The target was a PAS domain-containing protein from *Rhodothalassium salexigens*.

Target sequence: MVSFLALPTREDIQFGRYRSLTADEIRAVPRFDTLLRAIERRTGGTRLASRQDIRPADFKAELPNVFIWDLIRDQTGRVVDARARLTGTEMSHFYGEITGQRWSDYIAPEVAERAITSCRKVSETKQVFAYLVHGITKKQFFVNLYVLYVPLSPDGTTVDQVFGAIALAHGETEPPPA

Starting binder sequence: NIYLEILKELRKLVEYYKDEKIKKRILKKIDEIEEMIKNGADKKEIEKKLLKLIKFLWFEAGGLLKN

Predicted complex (target, then binder):
Amino acid sequence: MVSFLALPTREDIQFGRYRSLTADEIRAVPRFDTLLRAIERRTGGTRLASRQDIRPADFKAELPNVFIWDLIRDQTGRVVDARARLTGTEMSHFYGEITGQRWSDYIAPEVAERAITSCRKVSETKQVFAYLVHGITKKQFFVNLYVLYVPLSPDGTTVDQVFGAIALAHGETEPPPA
Amino acid sequence: NIYLEILKELRKLVEYYKDEKIKKRILKKIDEIEEMIKNGADKKEIEKKLLKLIKFLWFEAGGLLKN
């Protein structure tokens, strides 16, 4: 078993209601299971994935909700930002053209800190990381957002990009009887 | 209206975007959904558009909405 595909233990992130996902929880998200299986078929589970292992034909249905970001490091090698390399079509339709922009270019730092921290964690551990955001919980309506980050390396050692995906679940609680 | 309450909270998140083109696109989408609600559009169509808005705003800024 190769540790770089091992899923992390649970942890909470400071902004909002973030909760890290266990290995079983990640695999229970169909989009994430599909993406991770496709990557494992390319890597054999024996190395970090490279950009070339990300083959759109392997996950056509998921493409609208995937992304690739280039990691930006300071002089010490610490991840301090990221730059959009590829955004899925639904994301591009929503935001417009953000390819080439950094988080610091278009969103406030206190908002971007979660994503930068997640990218830094992924780059340091060389393991997949995922979390759940409890964004809205109202009487009869809830939305859960799931985010996945996968480390990418051009040389099997240095993580220079993250490949990721978004999945959303929503539902209604049972309404009161009439 | 629960949808209008959600949209009110989502408008607060727009201020965390620095790029004016992105802010304008997001505000336009919020306005479109509010107009749908005012015009009595089908609940499922309202929810469909609202969920896309939530998905991308929560991806970037949703963590700033307090419990």

All structures and binding outcomes described here were computed rather than measured.

Under Phe56Leu + Phe59Val, both in the binder's third helix, predicted binding was impaired. Leu56 lost the phenylalanine's packing against target Met91, Tyr95 and Ile166, while Val59 gave up target Phe67, Met91, Val147 and Ile166 for Trp103 alone. The binder shifted, probably because the smaller side chains underfilled this hydrophobic surface. The starting design remained the baseline.

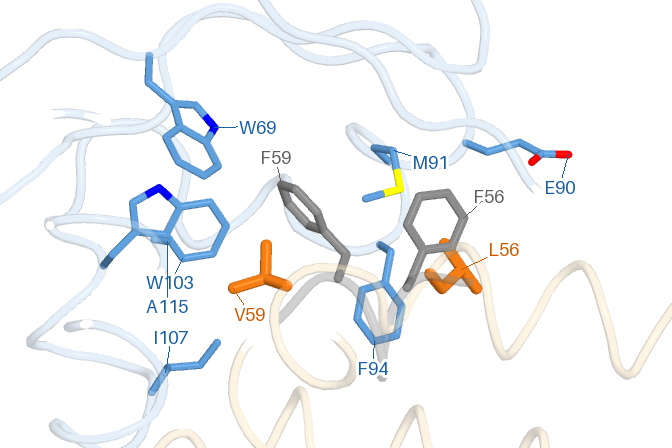
Phe56Leu + Phe59Val near target Met91, Phe94 and Trp103, with old side chains in gray, new ones in orange and target residues in blue. Dashes in these pictures mark polar contacts in a single prediction; the description keeps to bonds found in a majority of the models.

With Tyr16Phe + Gly63Asp, expected affinity fell sharply. Binder Tyr16, in the first helix, had lain against target Val111 and formed a backbone hydrogen bond with Ala108; loop residue Gly63 had only grazed target Gly16. The variant could not be placed reliably, and neither mutation could be singled out.

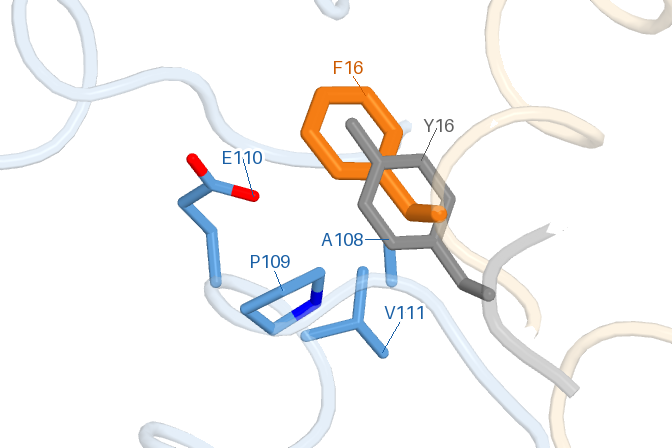
Tyr16Phe near target Ala108, Glu110 and Val111.

Grafting Tyr17Gly + Glu47Phe onto the baseline greatly loosened its modelled grip, leaving no dependable pose. Binder Tyr17, in the loop after the first helix, had hydrogen-bonded to target Tyr95 and packed against Tyr95, Tyr106 and Ile107. Losing that ring plausibly mattered more than replacing third-helix Glu47, which only brushed target Phe141.

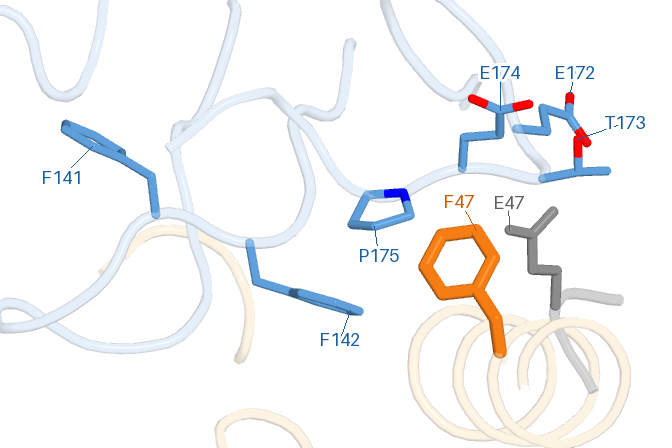
Glu47Phe near target Phe141 and Glu172.

Ile6Val + Glu60Arg seemed to hurt predicted binding severely, and no credible complex emerged. In the binder's first helix, Ile6 had contacted target Ile136 and Phe141. Third-helix Glu60 had sat against target Tyr95, Tyr106 and Ile107, hydrogen-bonding to Tyr106, a niche that may not accommodate a long, positively charged arginine.

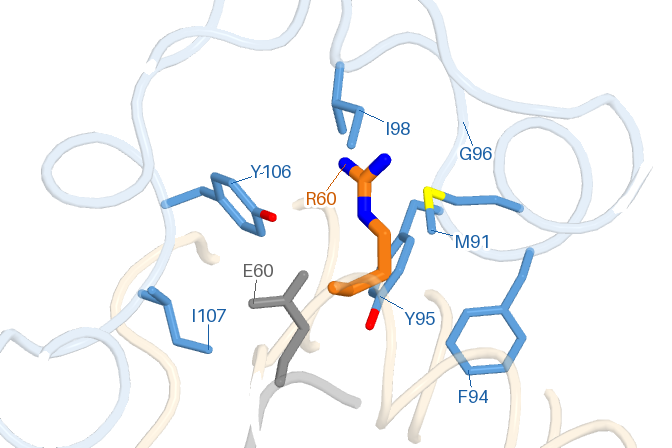
Glu60Arg, laid onto the baseline pose, near target Tyr95, Tyr106 and Ile107.

The design carrying Ile6Val + Arg25His was predicted to bind more loosely than the baseline. Binder Val6 made no steady contact, and second-helix His25 lost arginine's hydrogen bonds to the backbone of target His93 and Phe94, presumably for lack of reach. Because a pose survived with Val6 here, Arg60 was the likelier cause of the preceding collapse.

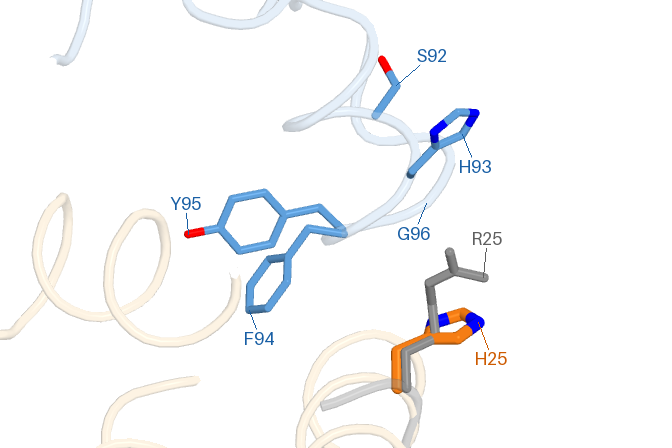
Arg25His near target His93, Phe94 and Tyr95.

Under Ile6Asp + Ala61Met, computed binding was heavily impaired, and the binder's position became uncertain. Aspartate put a charge where isoleucine had met hydrophobic target residues, while methionine added bulk at a third-helix site that had scarcely reached target Val111. Either could have been responsible.

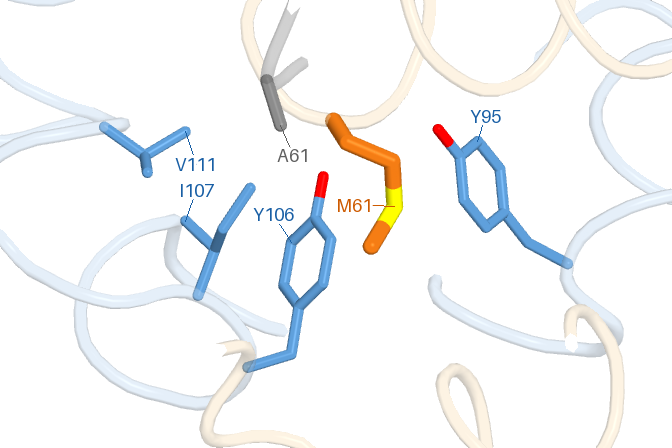
Ala61Met, laid onto the baseline pose, near target Ile107 and Val111.

With Tyr16Lys + Arg25Gln, predicted affinity dropped steeply, and no trustworthy pose remained. The binder lost both the ring beside target Val111 and the arginine that had bonded to the target backbone. Glutamine, like histidine, may have been too short for that role.

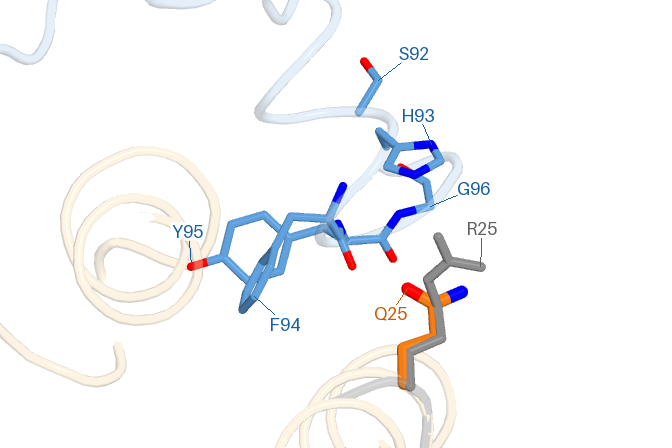
Arg25Gln, laid onto the baseline pose, near target His93, Phe94 and Tyr95.

Introducing Tyr16Gly + Leu51Tyr greatly weakened the modelled grip, again without a reliable complex. Glycine may have destabilized the binder's first helix, and tyrosine may have crowded the third-helix site where leucine had met target His170. Every replacement of Tyr16 had fared badly, although none was tested alone.

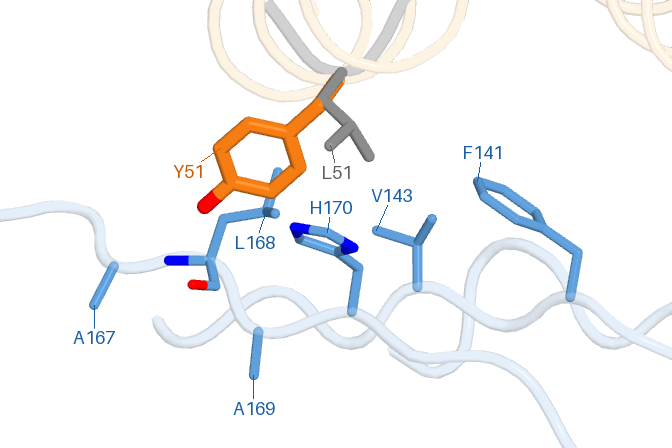
Leu51Tyr, laid onto the baseline pose, near target Leu168 and His170.

Glu47Asn appeared neutral for predicted binding. The binder's marginal contact with target Phe141 disappeared, suggesting that it had contributed little. Elsewhere, binder Trp58 gained contact with target Leu145, and the Phe59 backbone lost a hydrogen bond to target Arg114. The mutation was not retained.

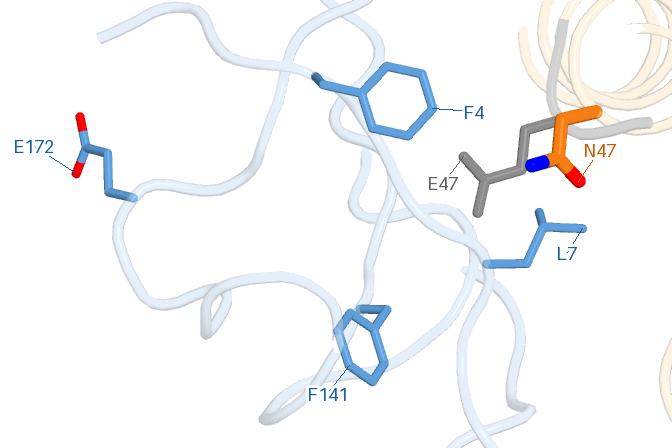
Glu47Asn near target Phe141 and Glu172.

The Leu57Phe + Leu64Val design was expected to bind far more loosely than the baseline. Binder Leu57, in the third helix, had rested on target Phe94, and Leu64, in the following loop, on Val111. Enlarging one and shortening the other may have spoiled the fit, but no dependable pose was available to show how.

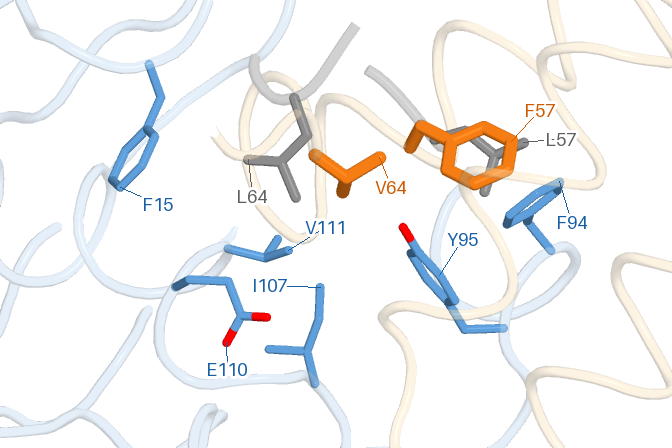
Leu57Phe + Leu64Val, laid onto the baseline pose, near target Phe94 and Val111.

Under Lys43Arg, predicted binding was preserved. This third-helix lysine had hardly reached target Glu172, and arginine made no lasting contact, consistent with a conservative exchange at the interface's edge. The baseline was unchanged.

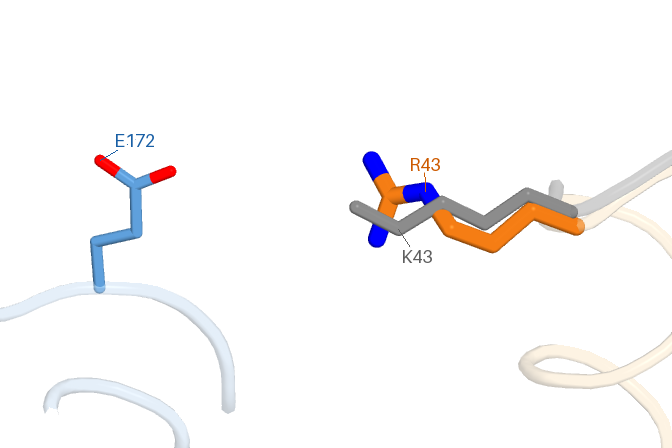
Lys43Arg near target Glu172.

With Lys18Phe + Ile54Trp, expected affinity decreased greatly, and the binder could not be positioned with confidence. Its loop residue Lys18 had hydrogen-bonded to the backbone of target Ser104 and Tyr106, while third-helix Ile54 had packed against target Ile136 and Val143. Phenylalanine cannot donate a side-chain hydrogen bond, and tryptophan may have been too bulky.

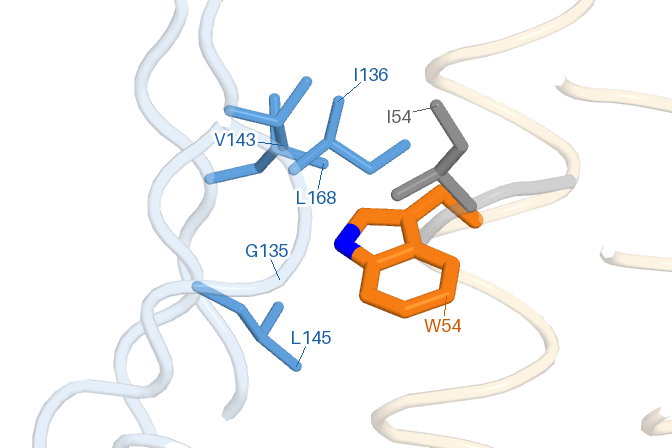
Ile54Trp, laid onto the baseline pose, near target Ile136 and Val143.

Grafting Lys52Phe + Glu60Leu onto the baseline tightened its modelled grip. In the binder's third helix, Phe52 traded a salt bridge with target Glu90 for packing against Glu90, His93 and Phe94. Leu60 lost the hydrogen bond to target Tyr106 but still touched Tyr106 and Ile107. Added nonpolar contact probably outweighed the polar losses, though the individual contributions were unresolved. This design became the baseline.

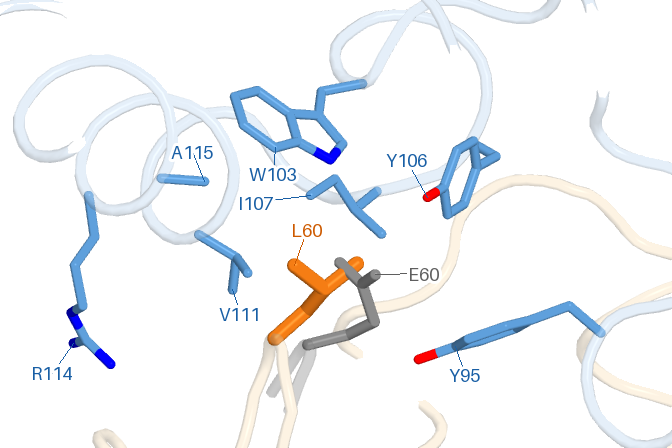
Glu60Leu near target Tyr95, Tyr106 and Ile107.

Leu53Thr + Phe56Trp seemed to help predicted binding. Binder Thr53, in the third helix, still touched target Phe94. Trp56 kept all of phenylalanine's contacts and added a hydrogen bond to target Glu90, which its indole NH can donate. Binder Trp58 also gained contacts with target Phe15 and His134. The new bond was a plausible but unisolated cause, and both mutations were carried forward.

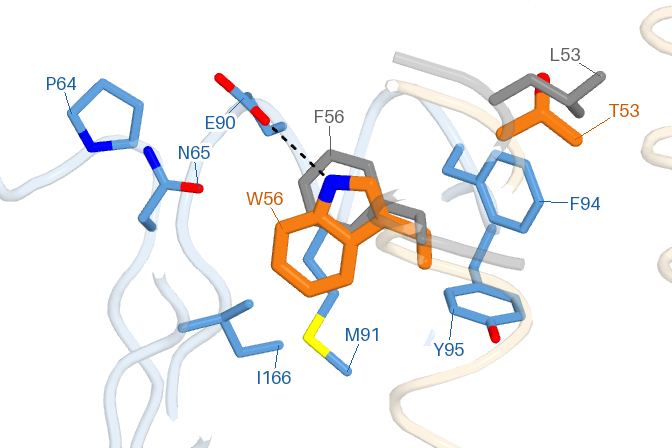
Leu53Thr + Phe56Trp near target Glu90, Met91, Phe94 and Tyr95.

The Leu60His design was predicted to bind more tightly than the baseline. In that baseline, binder Leu60 had packed against target Tyr95, Trp103, Tyr106 and Ile107. Histidine relinquished Trp103 but restored the hydrogen bond to Tyr106, suggesting that the niche suited a ring that could both pack and bond, probably without carrying a charge. His60 was retained.

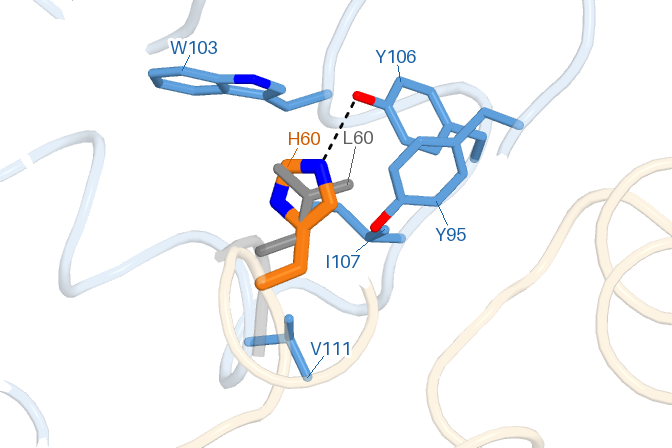
Leu60His near target Tyr95, Tyr106 and Ile107.

Under Glu5Gln + Trp56Val, computed binding was severely impaired. First-helix Gln5 lost the binder's salt bridge to target Lys138. Val56 lost the hydrogen bond to target Glu90 and packed only against Phe94. Together with the Leu56 design, this suggested that the site needed a large aromatic, although the lost salt bridge may also have counted. Neither mutation was kept.

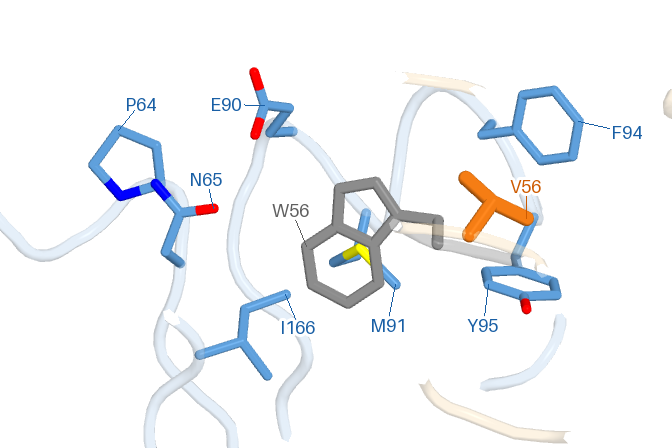
Trp56Val near target Glu90, Met91, Phe94 and Tyr95.

The best design therefore carried Lys52Phe + Leu53Thr + Phe56Trp + Glu60His. Its interface was modelled with confidence, and it was predicted to bind far better than the starting design.

Final binder sequence: NIYLEILKELRKLVEYYKDEKIKKRILKKIDEIEEMIKNGADKKEIEKKLLFTIKWLWFHAGGLLKN

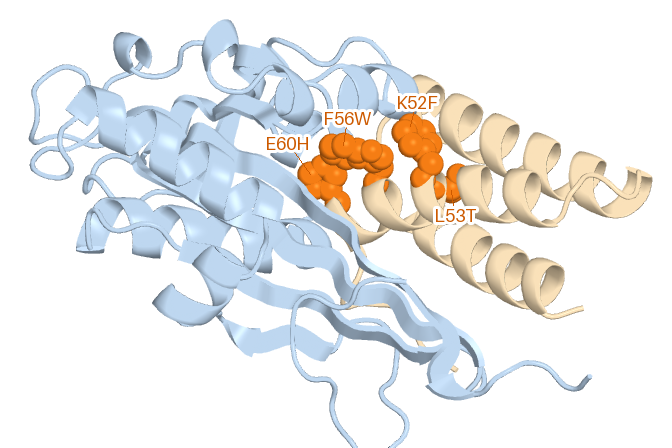
The final complex, with the target in pale blue, the binder in pale orange and side chains that differ from the start as orange spheres.

The predictions favored a binder whose third helix presented aromatic side chains to the target: Phe52 against His93 and Phe94, Trp56 against Met91, Phe94 and Tyr95 with a hydrogen bond to Glu90, Trp58 against Val133, Val143 and Leu145, and Phe59 against Phe67, Trp69 and Val147. At binder position 60, they favored histidine, which both packed against and bonded to target Tyr106. Around this core, they supported keeping binder Tyr16, Tyr17 and Lys18 against target Tyr95 and residues 104 to 111, and Arg25 for its reach to the target backbone. Binder positions 43 and 47 tolerated the modest polar exchanges tried.

The changes to avoid, inferred mostly from paired mutations, were smaller aliphatic residues at binder positions 56 and 59, arginine at 60, replacement of the polar anchors at 17, 18 and 25 or of Tyr16, and possibly added bulk at 51, 54, 57 and 61.